# Substitutions in a minibinder against a DUF2948 domain-containing protein

Target, a DUF2948 domain-containing protein from Alphaproteobacteria: MARRIYAVDTENALVVAALLQDSIIRLSDIRHLPKSRQLVVSGSRLDRSHKHPMRQNFLLRVFDVERVRGRGFEKHGYGVLLAMELGDDDRELWCRFAGGGDLCVSIAALRLQLSDHDQPWLAKALPSHEAST

Starting design, an 80-residue minibinder: DDIENDKEIDKKIVKKFLKKVQKAIDNLSKYVKKYGLDKDIVVRIITLLGRKMIRKLKKSGNEDDVEAFQKFLKKLLSIL

The predicted pose of the binder on its target:
């Protein structure tokens, strides 16, 4: 049985977004393939469905990509993915990274594939999100 | 008695939202059989779907429905 999610509607795309929150992604692992109209992202997602936090390698394919834009990127070469959100018409996929960078992916139709690969491993430390007083 | 019936949420809005949540959870259940069900991820899904519903209601000019749905969503999330 394949360890995959295919998302072609809003509800399933939001499942993918929820699964990818707090993923660690290097910017060099974000690849725009214009000839096949795809964006390919690899990284490790935080899986909290176990007694202890686990890391799981993943591949995300975004299909029907028209344009990829970065906004407000600072000098950070990678990011923790804080949020993945859909635009109002499901024609944009917004990825917000720690450090203030955003990625906007314009799509002709909503079609995502999330697949896990390799064995998960125990997370060494969780990202620090402690509130400042 | 002041049971605030004037601010009751439209049951059709709640039904439509919960159908979308159920669809998302059903699909998640197929996937997480391999990863286990994460209560935190369910909360994330409900939050994201709720925000999208709020934007939809705002665009349709249903300001009373927006306020009522926001209260419903806050209550729903508080009991998870």

The site centres on a target helix bearing the nonpolar residues L14, V15, A17, A18 and L19, with E11 and N12 near its start. Around it lie a target segment running from R3 to Y6, a loop containing R48 and S49, and an acidic stretch containing E85, D88 and D90. The binder meets this surface with helices 1 and 2 and the loop between them.

All structures and all effects on binding are computed rather than measured. Each mutant is compared with the baseline, the best design up to that point, and all substitutions are in the binder.

## A24S

Consider A24S, which adds a hydroxyl to a helix 1 alanine that grazes target E11 and V15. Relative to the baseline, predicted affinity is neither raised nor lowered appreciably. The serine hydrogen-bonds to the backbone of target E11, while binder I41 loses contact with target A18, so the changes may cancel. The starting design remains the baseline.

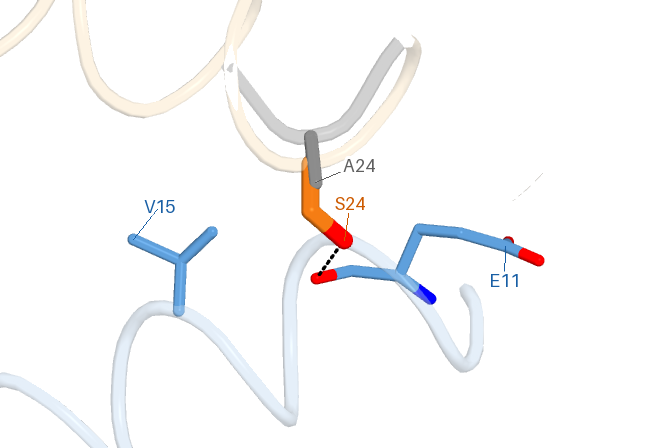
A24S beside target E11 and V15, with the old side chain in gray, the new one in orange and target residues in blue. In every panel, a dashed line is a polar contact in that particular model; the text counts only contacts that most of the models share.

## D38T

Binder loop residue D38 rests against target R48. The D38T variant is expected to leave the binder about as able to bind. The threonine meets target S49 instead, binder L48 reaches target A18, and binder K52 hydrogen-bonds to the backbone of target G87. These additions bring no evident advantage, and D38 stays.

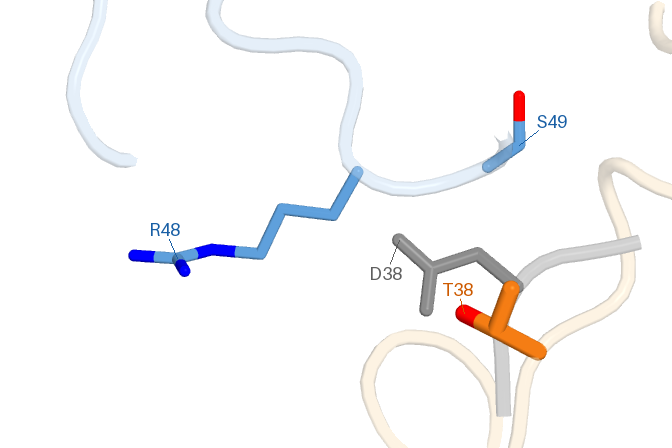
D38T with target R48 and S49.

## A24G

Mutant A24G removes the methyl group that brushes target E11 and V15; predicted binding is preserved. Glycine makes similarly marginal contact, suggesting that the methyl contributes little in this pose. The baseline is unchanged.

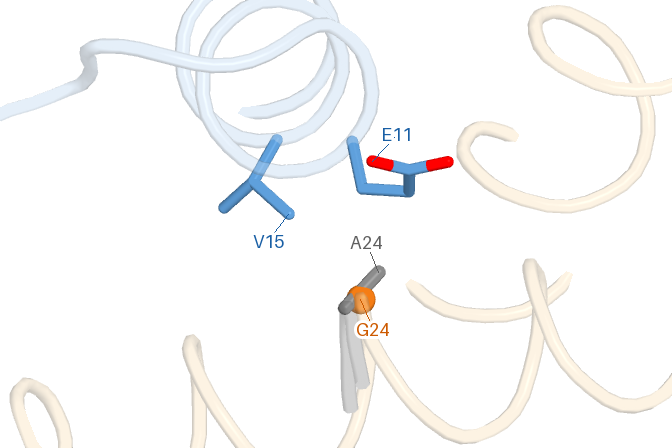
A24G with target E11 and V15.

## Y31N

Y31, on binder helix 1, lies against target R4, I5 and L19 and hydrogen-bonds to target D116. Computed affinity for Y31N shows no real departure from the baseline. Asparagine retains only the I5 contact, while binder Y35 gains one with target R3, which may partly compensate. Y31N is not adopted.

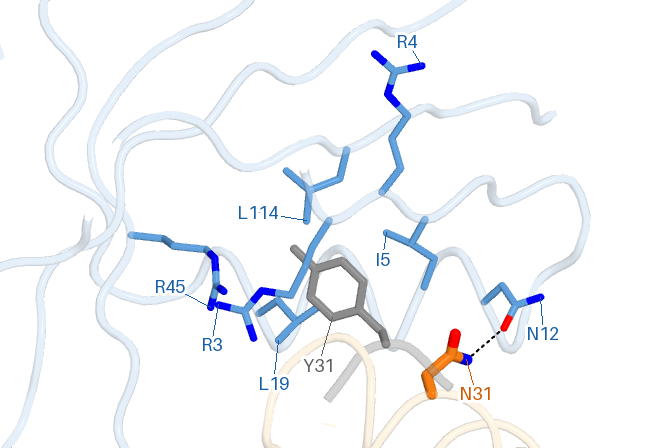
Y31N among target residues including R4, I5 and L19.

## K34R

K34, also on binder helix 1, has no persistent contact with the target. The K34R substitution is neutral with respect to predicted affinity. Arginine keeps the positive charge and likewise finds no partner, so the baseline stands.

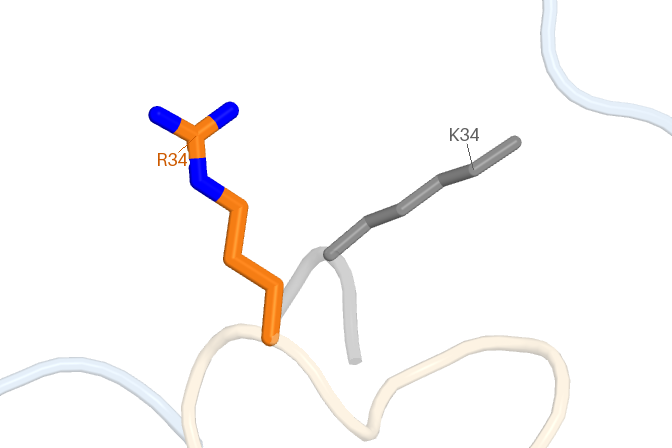
K34R, with the old binder overlaid on the new pose and no target residue near enough to draw.

## R44S

R44, on binder helix 2, contacts target A18 and hydrogen-bonds to target Q21. Computationally, the binder carrying R44S binds far less favorably than the baseline, and it cannot be placed reliably on the target. Serine is probably too short to supply either arginine's nonpolar stem or its distant hydrogen bond. R44 is retained.

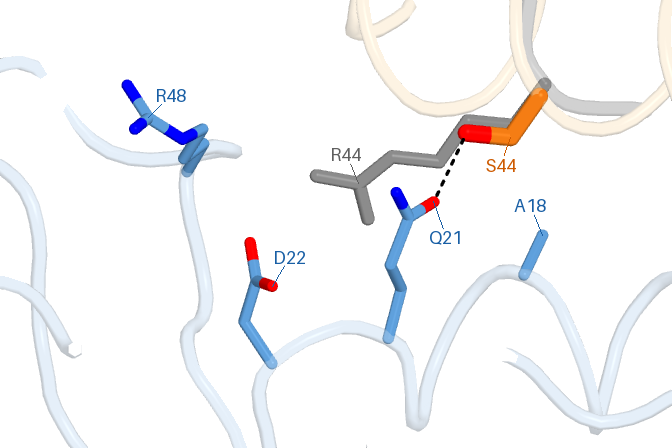
R44S with target A18, Q21, D22 and R48.

## A24G + I41S + K52E + R55P

Consider A24G + I41S + K52E + R55P. Binder A24 grazes target E11 and V15, and binder I41 covers target A18 and L19. Binder K52 touches target T10 and pairs with target D90, while binder R55 forms a salt bridge with target D88.

Predicted affinity falls sharply, with no dependable pose, and the set is discarded. Serine removes nonpolar surface, glutamate faces an acidic patch with like charge, and proline both removes a charge and can disrupt a helix. Any of these could contribute, but their effects are not separated.

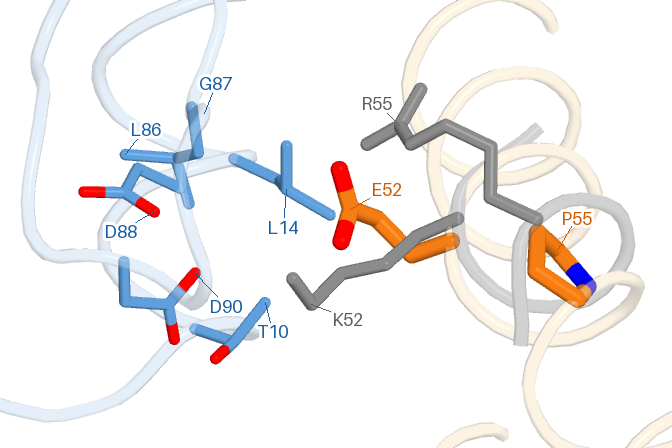
K52E + R55P with target residues including T10, D88 and D90.

## Y35Q

Y35, late in binder helix 1, only skims target S49 and H50. The Y35Q variant is predicted to leave the binder better able to bind. Glutamine still skims target S49, and binder K52 gains a hydrogen bond to the backbone of target G87. That bond also appears with D38T without benefit, so the contacts do not clearly explain the gain. Y35Q becomes the baseline.

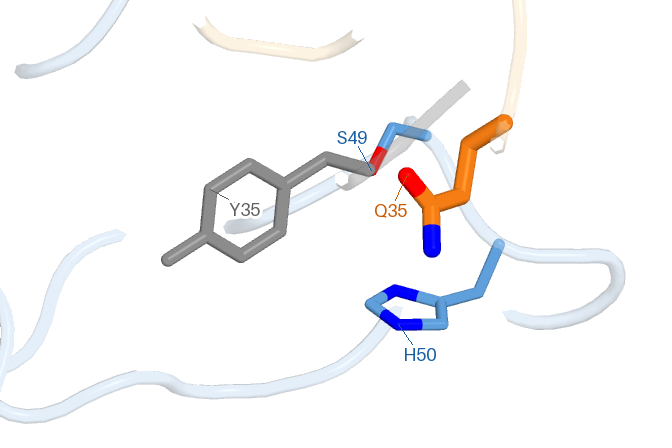
Y35Q near target S49 and H50, with the old binder overlaid on the new pose.

## Y31F

Binder Y31 now contacts target R3, R4, I5 and L19, with a backbone hydrogen bond to target R3 and another hydrogen bond to target D116. In mutant Y31F, modelled binding is preserved. Phenylalanine keeps the packing but neither hydrogen bond, suggesting that those bonds add little. The baseline keeps its tyrosine.

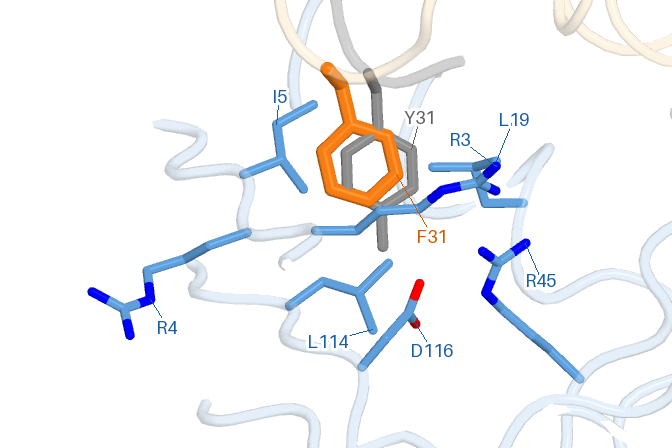
Y31F with target residues including R3, R4, I5, L19 and D116.

## I45A

I45, on binder helix 2, sits against target A18. Computed affinity for I45A shows a large improvement over the baseline.

The binder shifts, and the alanine meets target L14. Binder L37 now reaches target R3 and L19, and binder Q35 makes a backbone hydrogen bond to target R3. The salt bridges from binder K20 and K23 to target E11 and D9 are lost. The smaller side chain plausibly lets the binder settle into a better fit around the target helix, outweighing those exposed ion pairs. I45A joins Y35Q in the baseline.

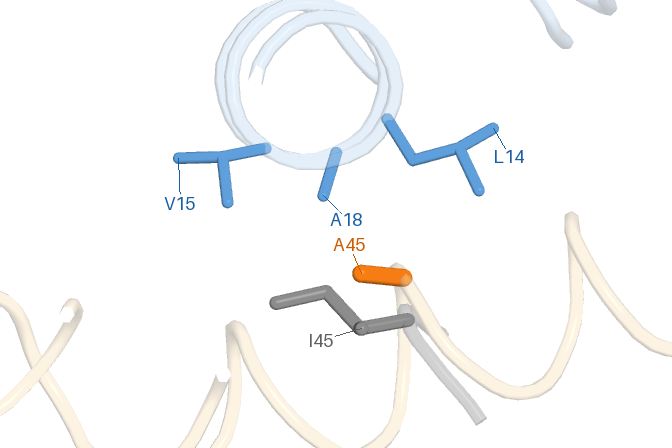
I45A with target L14, V15 and A18.

## L37F + L48W + K52L + K56H

Binder L37 contacts target R3 and L19, and binder L48 contacts target L14 and A17. Binder K52 touches target L86 and pairs with target D90, whereas binder K56 has no lasting partner. Together, L37F + L48W + K52L + K56H greatly reduce predicted affinity.

No trustworthy pose emerges. The larger aromatic rings may crowd the interface, and leucine cannot keep the salt bridge, but no single substitution can be blamed. None is carried forward.

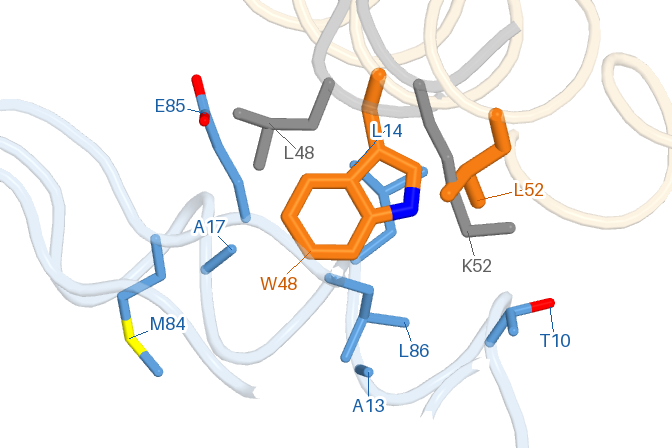
L48W + K52L with target residues including L14, A17 and L86.

## A24S + L28I + Y31F + D40S

Binder A24 and L28 both touch target E11, and binder Y31 now lies against target N12 and V15. D40, on binder helix 2, makes no regular contact. Computationally, the binder carrying A24S + L28I + Y31F + D40S binds more favorably than the baseline.

The serine at 24 hydrogen-bonds to target E11, the isoleucine adds target V15, and the phenylalanine adds target I5. Binder S40 remains unengaged. Binder N27, V32 and L37 gain contacts with target E11, V15 and I5, respectively, while binder I41 and L48 lose target A18 and L14.

A closer fit along helix 1 may explain the gain, although credit belongs to the set. A24S and Y31F are each neutral alone, but only as tested before the pose shift. All four substitutions enter the baseline.

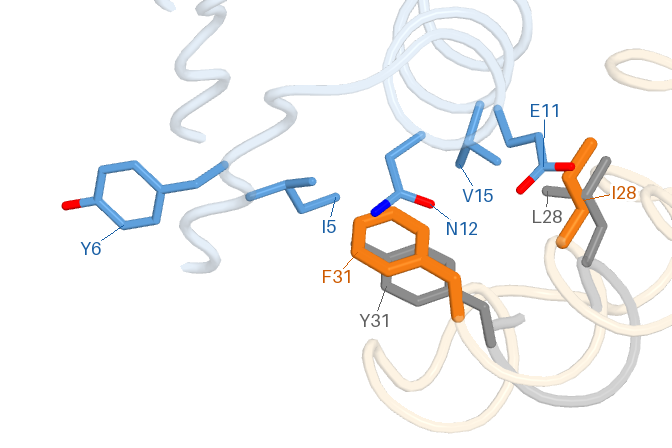
Y31F + L28I with target I5, Y6, E11, N12 and V15.

## L37K

Binder L37 now nestles among target R3, I5 and L19. In mutant L37K, predicted binding is greatly diminished. The lysine merely grazes target S49, and the binder moves. Binder S24 loses its hold on target E11, although binder K23 regains its salt bridge with target D9. A charged group probably cannot replace leucine against this largely nonpolar patch. L37 is retained.

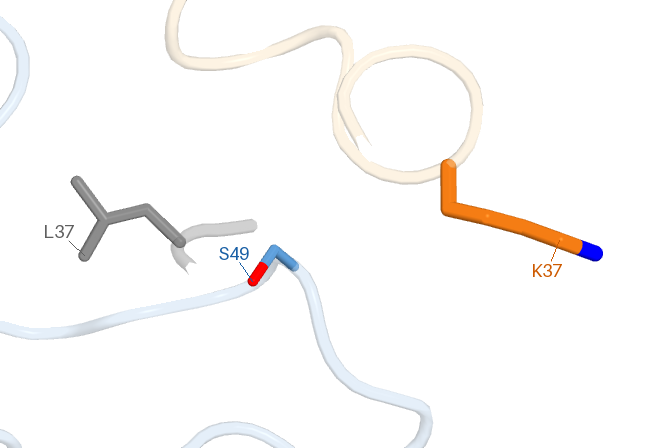
L37K near target S49, with the old binder overlaid on the new pose.

## K58R

K58, on binder helix 2, has no consistent target contact. Computed affinity for K58R stays close to the baseline. Arginine is equally unengaged, which probably explains the lack of effect, and it is not adopted.

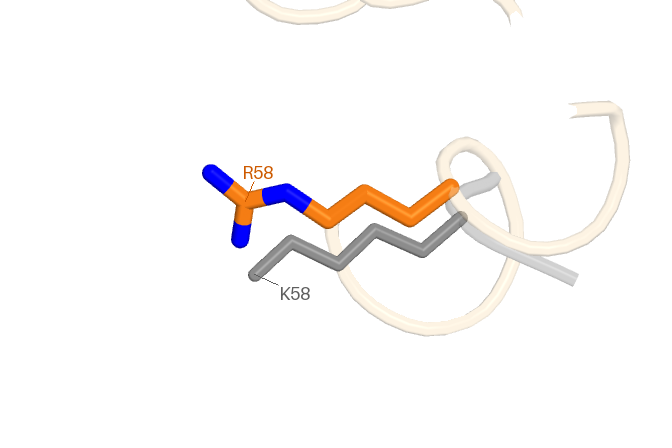
K58R, with no target residue near enough to draw.

## L37D

L37D places a short acidic side chain where leucine meets target R3, I5 and L19. The substitution strongly reduces predicted affinity. The binder shifts, the aspartate's backbone hydrogen-bonds to that of target S49, and binder S24 again loses target E11. Since both charges fare poorly, the likely cause is lost hydrophobic packing rather than the sign of the charge. The baseline stands.

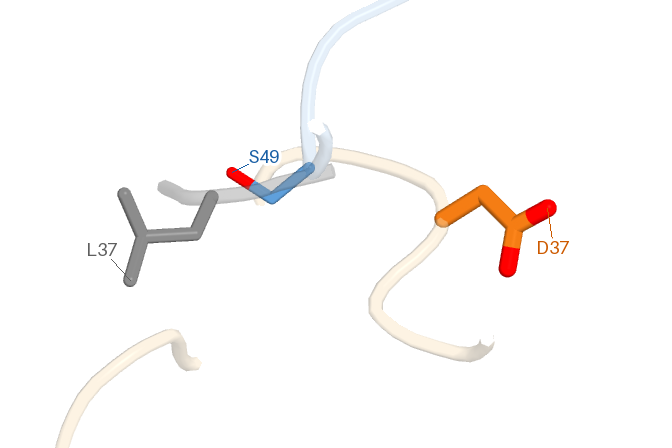
L37D near target S49, with the old binder overlaid on the new pose.

## N27K

N27, on binder helix 1, touches and hydrogen-bonds to target E11. Computationally, the binder carrying N27K binds comparably to the baseline. Lysine forms salt bridges with target D9 and E11, but the cost of desolvating and ordering it may offset them. N27 stays.

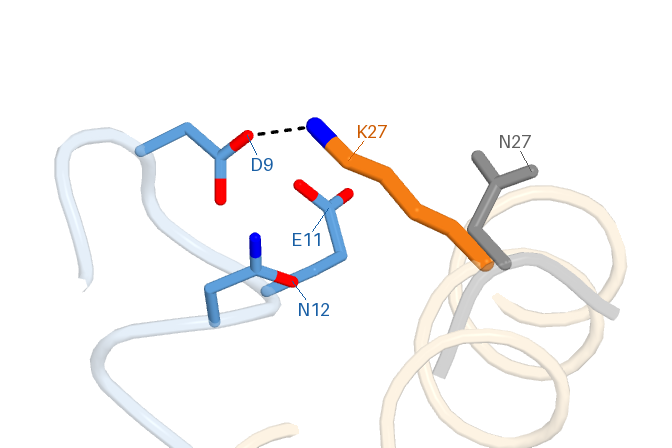
N27K with target D9, E11 and N12.

## The final design

The best design carries A24S + L28I + Y31F + Y35Q + D40S + I45A. It is predicted to bind far better than the starting design, and its interface is modelled with confidence.

Final sequence: DDIENDKEIDKKIVKKFLKKVQKSIDNISKFVKKQGLDKSIVVRAITLLGRKMIRKLKKSGNEDDVEAFQKFLKKLLSIL

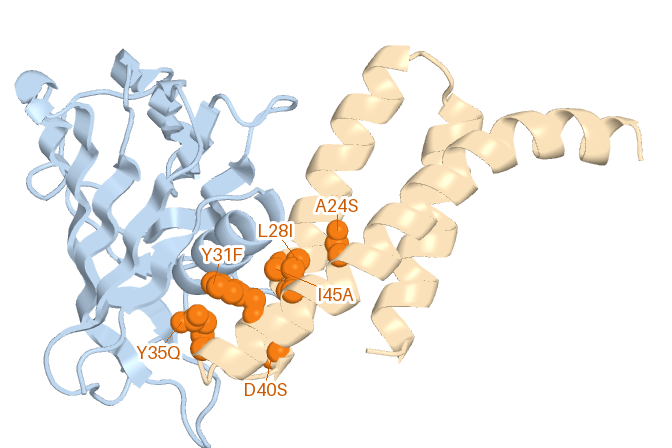
The final complex, with the target in pale blue, the binder in pale orange and side chains that differ from the start as orange spheres.

## What the target wants from a binder

The predictions favor a close nonpolar fit around the target helix. The clearest preferences are a small residue at binder position 45, facing target L14 and V15, and leucine at 37, facing target R3, I5 and L19. At binder position 44, beside target A18, arginine is strongly favored over serine in the starting pose. Binder I28, F31, V32, I41, L48 and L49 complete the hydrophobic face.

Polar contacts flank this face in the favored model. Binder S24 and N27 hydrogen-bond to target E11, and glutamine is preferred to tyrosine at 35. Basic binder residues R51, K52, R55 and K59 meet the acidic patch at target E85, D88 and D90, although none is tested alone.

The predictions argue against either charge at 37, serine at 44 and a return to isoleucine at 45. They also disfavor the combinations that remove basic residues from helix 2 while introducing proline or bulky aromatics. Extra hydrogen bonds or salt bridges alone do not reliably improve predicted binding, and lysine-to-arginine exchanges outside the interface leave it about the same.